# Designing a minibinder for a Psychromonas DUF2057 protein

The target is a DUF2057 domain-containing protein from Psychromonas.

Target sequence: MRFTGLILSLAISPFAFSGEIVTHSDLELMAVDGAKVKSSFFTDNSMEVTDGTHQVVVRYSNSFRDERLLQSRPYVFNITVDGDTEISTNKLLSFAQAEQKISTELDWFVENDAGEYQVETSDQLHGDGFAPYADIEGLVGQYNQKNNLQVTEGTVTKITTNSLIEQYKAATAEQKKQFKIWLINNDIK

Starting binder: DEYEKLYKKMRKKMFSFLMDNGLGKEIKPDSTLKELYDVLKKNPKVYEKLPPENKEILEELFN

Co-folded model of the target and the binder:
Amino acid sequence: MRFTGLILSLAISPFAFSGEIVTHSDLELMAVDGAKVKSSFFTDNSMEVTDGTHQVVVRYSNSFRDERLLQSRPYVFNITVDGDTEISTNKLLSFAQAEQKISTELDWFVENDAGEYQVETSDQLHGDGFAPYADIEGLVGQYNQKNNLQVTEGTVTKITTNSLIEQYKAATAEQKKQFKIWLINNDIK
Amino acid sequence: DEYEKLYKKMRKKMFSFLMDNGLGKEIKPDSTLKELYDVLKKNPKVYEKLPPENKEILEELFN
Repeated sequence: MRFTGLILSLAISPFAFSGEIVTHSDLELMAVDGAKVKSSFFTDNSMEVTDGTHQVVVRYSNSFRDERLLQSRPYVFNITVDGDTEISTNKLLSFAQAEQKISTELDWFVENDAGEYQVETSDQLHGDGFAPYADIEGLVGQYNQKNNLQVTEGTVTKITTNSLIEQYKAATAEQKKQFKIWLINNDIK
Repeated sequence: DEYEKLYKKMRKKMFSFLMDNGLGKEIKPDSTLKELYDVLKKNPKVYEKLPPENKEILEELFN
């Protein structure tokens, strides 16, 4: 039995018929094609994937002018990647507005090289127990199995790390000192 | 402006990390970054999940 059909994607690598999946700053990209997007509070990752249809898991996670944080449940849906591809949701300007919208359902929008469209079908993922989203791969895997979904075209061509660690490490000792002073004055209720 | 962007990102990411690791009842939507760090430090099994480099930076910022 032969492995066939994968060579063609490698043959076109020089022009990277691929796009970067990014989200607006009020969103977290949690998984692509069933694979967890590795993240810590010092790492933002975007992913380059082949152009075409990819399954994403995204949640709303934002802070407001009064510094209150709000998160939605994760949503799972497909997007069409065509070059650089950006995911967004409803424009939610206050904590109260966002809390109300999240209590019903968020809408999802995608902008790629072909233009902008609204995602027609999405589902919320419902975790169980004490740490409901600690195993996002397991959760989306169960969702896919339950719905008889196969993860299609998920060739990751590059994982690009936009790391806060790298920003901090590149800073001078004086810049780090000034940030610490800034924190003392601004990390308050 | 640059400090505020970094601060908000760190706070959001730390909040998410704590929520995802089962510490949501220990934090509030308006928890400060210091308060989130304190919750993390009280829970060594969760704290030790962080890469060593992340832990070093946190210790530098808050100690």

All structures and binding changes here are computed predictions for each variant, not measurements.

## The binder's loop and helix contacts

What do E2F, P29N and E60D do to the starting binder?

Predicted binding is improved, and all three carry forward. F2 packs against target L164 and Q167, where glutamate had no steady contact. N29 keeps proline's backbone hydrogen bond to target L69 and adds packing there. The shorter D60 still hydrogen-bonds to target Y168 but no longer rests against it. No single substitution can be credited.

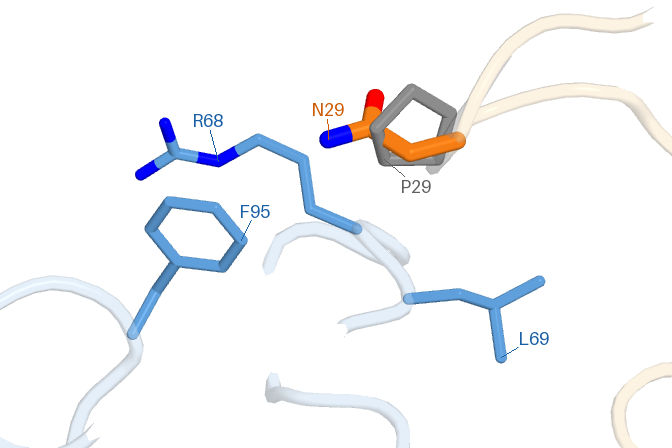
P29N beside target R68, L69 and F95, with the old side chain gray, the new one orange and target residues blue. In every panel, a dashed line is a polar contact in that particular model; the description keeps to bonds found in a majority of the models.

What follows from N54D alone, in helix 4?

It improves predicted binding and is kept. Aspartate preserves packing with target S40 and F42 and a hydrogen bond to the F41 backbone, and adds one to S40. Asparagine makes that S40 bond in other designs, however, so the contacts do not fully explain the gain.

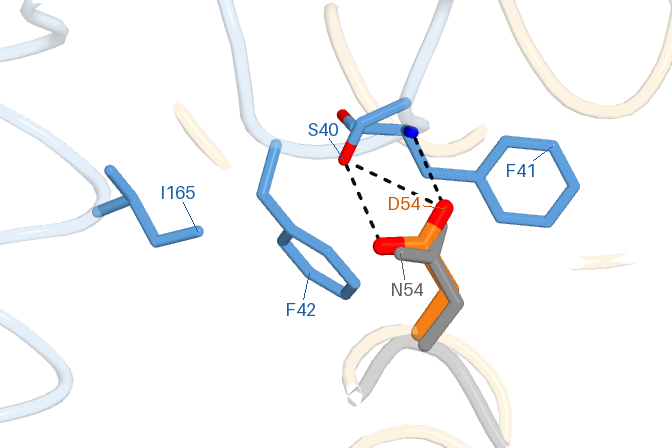
N54D among target S40, F41, F42 and I165.

How does a candidate with L6E and D54N fare?

Its predicted binding is reduced, so L6 and D54 stay. E6 touches target L164 instead of F42 and F179, whose rings probably suit leucine better than a charge. D54N also undoes the previous gain, leaving the cost of L6E uncertain.

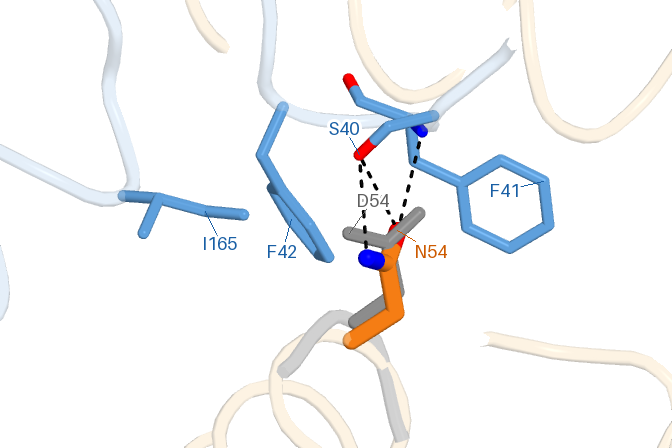
D54N beside target S40, F41, F42 and I165.

What about Y3L, F15Y and L33A?

With predicted binding improved, this becomes the best design so far. L3 keeps tyrosine's contacts with target F179 and W182 but not Q178. Y15 holds target L69 and loses Q71. A33 retains a backbone hydrogen bond to target D187, which needs no large side chain. Binder F62 gains contact with target L183, but the reason for the improvement is unclear.

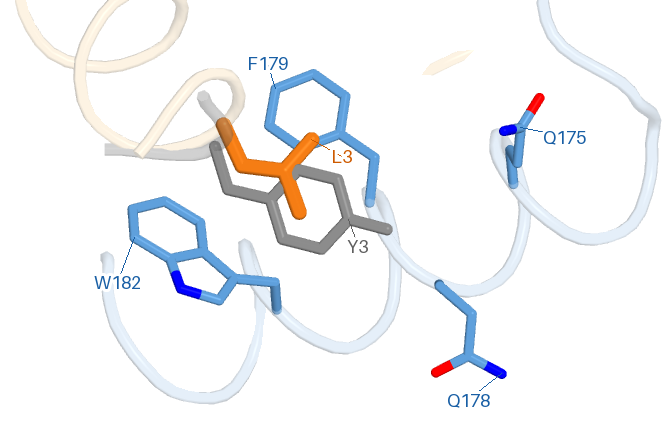
Y3L near target Q175, Q178, F179 and W182.

## Around target F41, R59 and D187

Do M14V, L58A and L61R change the prediction?

They reduce predicted binding and are dropped. V14 still reaches target F41, but the small A58 loses both F41 and F42. R61 gives up target Y168 and F179 and only grazes D187. Stripping two leucines from these aromatic rings is a likely cost.

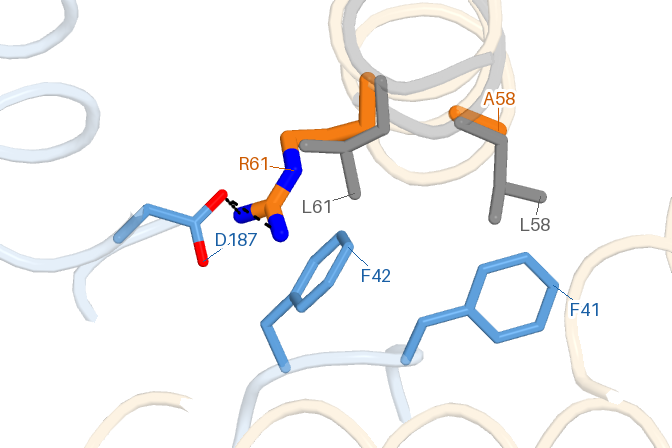
L61R and L58A near target F41, F42 and D187, with the old binder laid onto the new pose.

Where do D20N, A33S and L50K lead?

Predicted binding is greatly reduced, and none is kept. Neutral N20 replaces a salt bridge to target R59 with a hydrogen bond. S33 adds a hydrogen bond to target D187. K50 bonds to the target's S39 backbone and still lies against F41, now bringing a charge there. The lost salt bridge or that new charge may outweigh the added bonds.

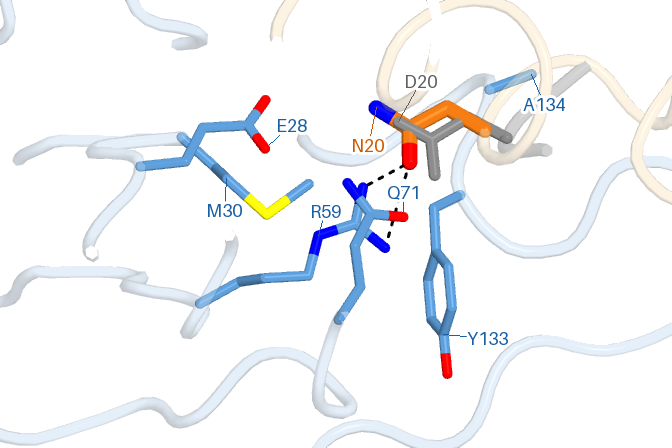
D20N with target E28, R59, Y133 and A134 nearby.

How do D20S, T32Y and F62R compare with the best design so far?

They leave predicted binding sharply reduced and are discarded. Beforehand, D20 engages target R59, Y133 and A134, T32 lies along target D187 to K189, and F62 meets target L183. The candidate cannot be placed reliably on the target, so its contacts are unknown.

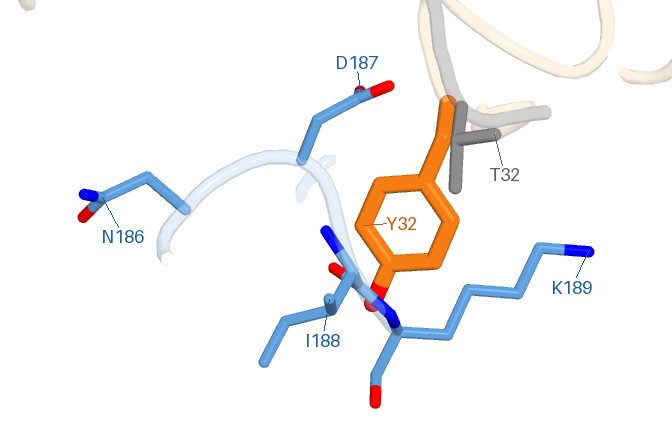
T32Y near target N186, D187, I188 and K189, with the candidate laid onto the earlier design's pose.

## Helix 1 and the target's strands

What happens with F2M and Y15W?

Predicted binding is improved, and both join the best design so far. Tyrosine touched only target L69, whereas the larger W15 spans L69, L70 and Q71. Binder N29 also gains packing and a hydrogen bond at target L69. M2 loses target L164 and just brushes Q167, so broader coverage of the strand is the likelier explanation, though it is not tested alone.

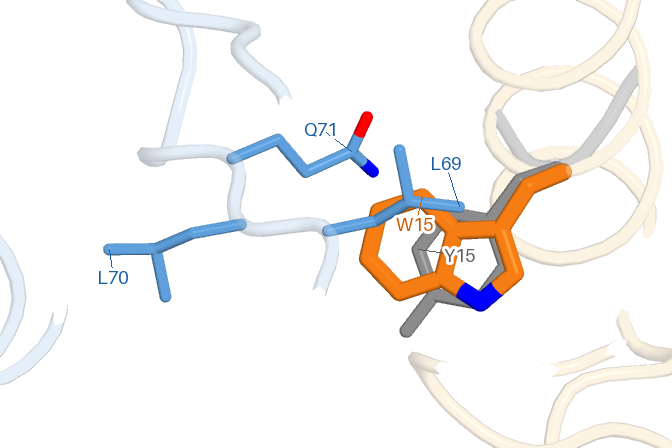
Y15W against target L69, L70 and Q71.

What is the effect of L3Y, K9E and N29P?

The candidate has much reduced predicted binding and is set aside. Y3 regains target Q178, while P29 loses packing and one hydrogen bond at target L69. E9 loses lysine's contact with target L164 and its salt bridge to D44. Reversing the charge beside an aspartate is a plausible cause, but the two reversions may contribute.

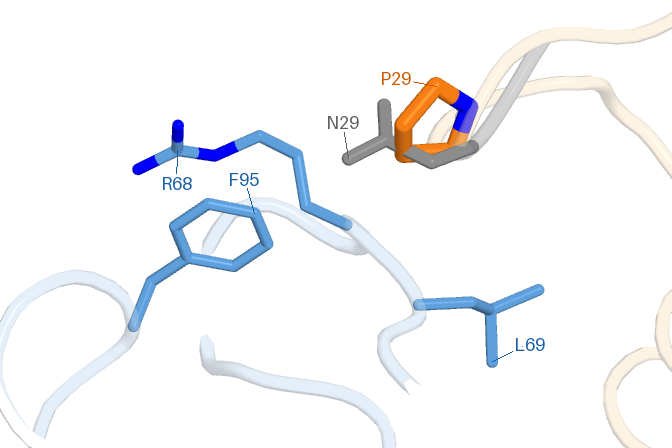
N29P beside target R68, L69 and F95.

How does the binder respond to R11T, K12L and D20A?

Predicted binding is strongly reduced, so the existing residues remain. R11 and D20 form salt bridges with target E67 and R59 respectively, and K12 hydrogen-bonds to the target backbone at S25 and S61. All three replacements are uncharged, which probably matters, but the model finds no dependable arrangement from which to read new contacts.

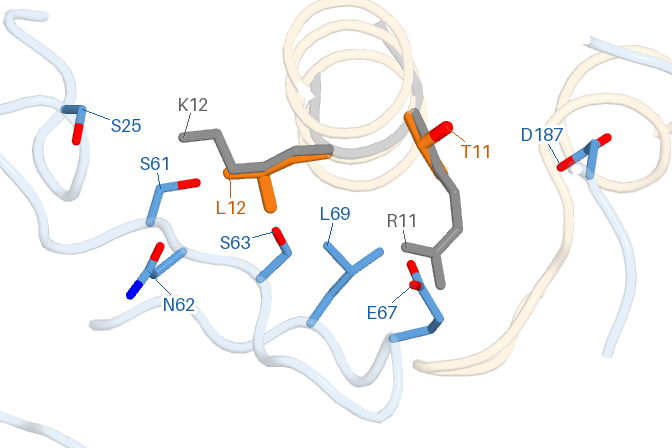
K12L and R11T near target S25, S61, E67 and L69, with the candidate laid onto the earlier design's pose.

And if R11A comes with K13R?

Predicted binding is again greatly reduced, and neither carries forward. A11 loses the salt bridge and hydrogen bond to target E67 and scarcely reaches L69. R13 keeps lysine's contacts, adding a salt bridge to target D44 and a bond to the F41 backbone. Those additions apparently cannot replace arginine's hold on the strand.

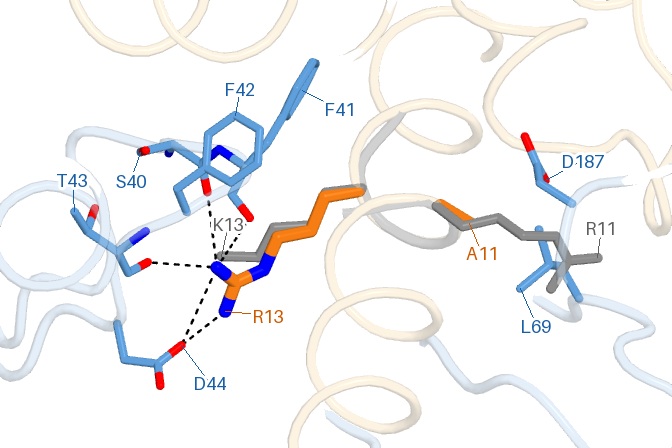
K13R and R11A with target S40, F41, T43, D44 and L69.

## The target's aromatic patches and their neighbors

What comes of L3E, K13F and L58E?

Together they reduce predicted binding, and none is retained. E3 still meets target F179 and W182. F13 packs along target S39 to F41 but loses lysine's hydrogen bonds to the S40 and T43 backbone. E58 keeps target F41 and loses F42. Both the missing bonds and the charges against nonpolar rings could be costly.

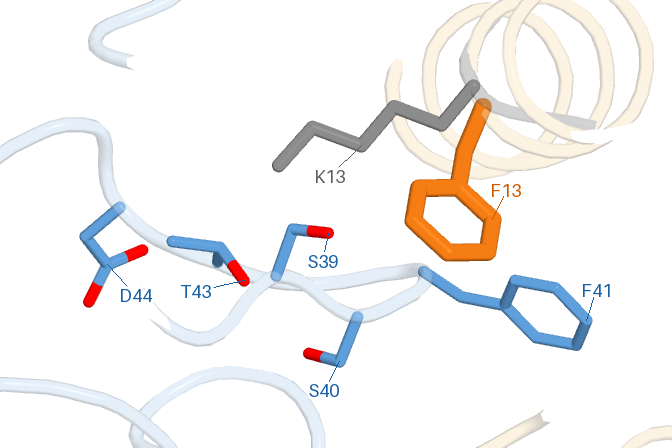
K13F near target S39, S40, F41, T43 and D44.

How do Y7E, F17R and L58E perform?

Predicted binding is reduced, leaving the best design so far in place. E7 loses tyrosine's packing with target W182 and L183 and its hydrogen bond to D187. R17 leaves target F41 and sits near the similarly charged K36. E58 holds neither target F41 nor F42. Charged side chains seem poor substitutes for this packing.

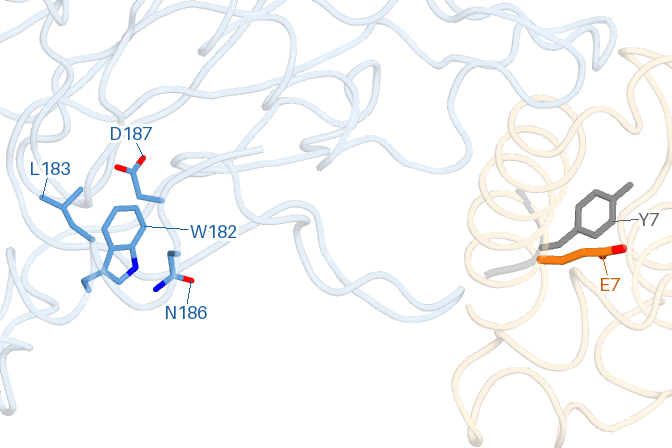
Y7E beside target W182, L183, N186 and D187.

What do R11K, M14Q and D30E bring?

Predicted binding is heavily reduced, and the candidate is dropped. K11 keeps the salt bridge to target E67 but loses arginine's bond to that backbone and its packing with E67 and L69. Q14 still touches target F41, though it is more polar. E30, like aspartate, only skims target K189. Charge alone may not suffice at position 11, but binder W15 and D20 also lose contacts, clouding the cause.

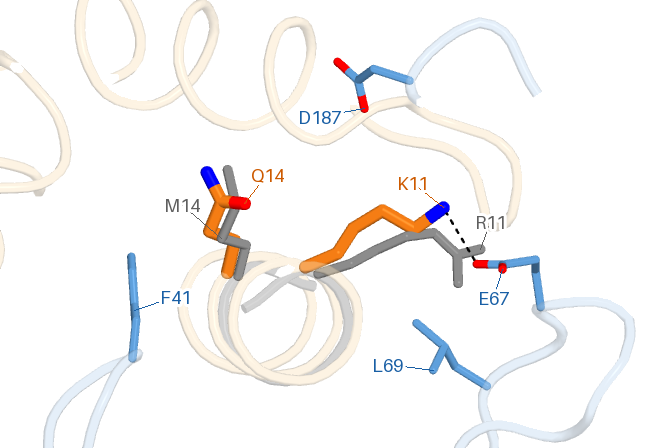
R11K and M14Q with target F41, E67, L69 and D187.

What results from K9A, L58H and L61I?

They give reduced predicted binding and are not adopted. A9 loses the salt bridge to target D44, and H58 keeps target F41 but not F42. I61 preserves contact with target Y168 and F179 and adds F42, so the first two substitutions are the likelier causes.

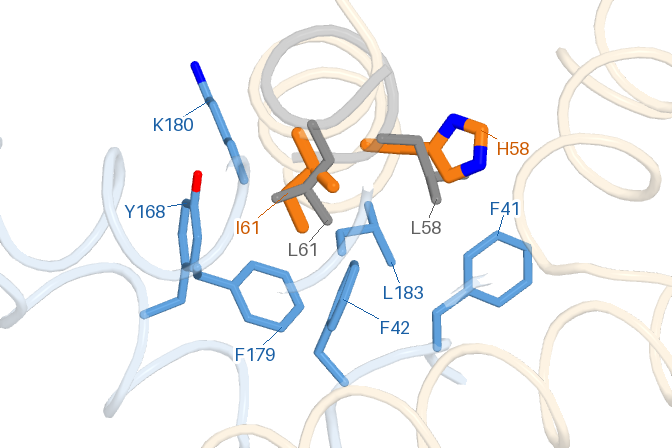
L61I and L58H among target F41, F42, Y168 and F179.

## The whole interface

The best design overall is the candidate that introduces F2M and Y15W. Relative to the start it carries E2M, Y3L, F15W, P29N, L33A, N54D and E60D. Its predicted binding is greatly improved, and its interface is modelled with confidence.

Final binder: DMLEKLYKKMRKKMWSFLMDNGLGKEIKNDSTAKELYDVLKKNPKVYEKLPPEDKEILEDLFN

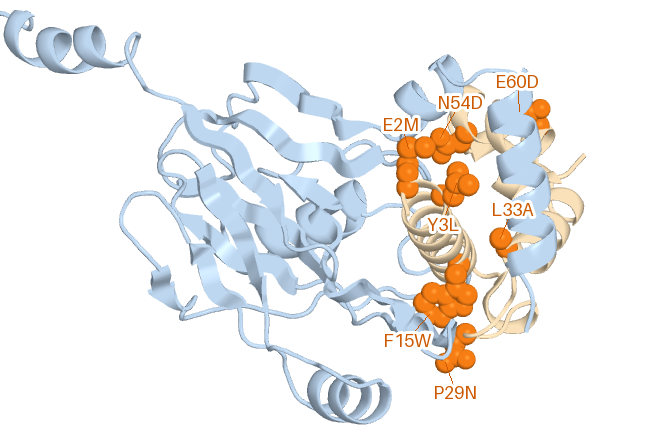
The final complex, with the target pale blue, the binder pale orange and side chains that differ from the start as orange spheres.

What does this target want from a binder?

The predictions favor nonpolar or aromatic side chains at binder positions 6, 7, 14, 17, 50, 58 and 61, covering target F41, F42, Y168, F179 and W182. Around them, they favor binder K9, R11 and D20 paired with target D44, E67 and R59, and binder K12 and K13 bonding to the target backbone. Tryptophan at position 15 appears to suit the target strand around L69. Aspartate at 54 is the only preference tested alone; the others are inferred from grouped substitutions.

The predictions disfavor shrinking or charging the side chains that cover the aromatic rings, and removing or reversing the paired charges. Every candidate that replaces binder R11 or D20 has greatly reduced predicted binding, even when it gains hydrogen bonds elsewhere.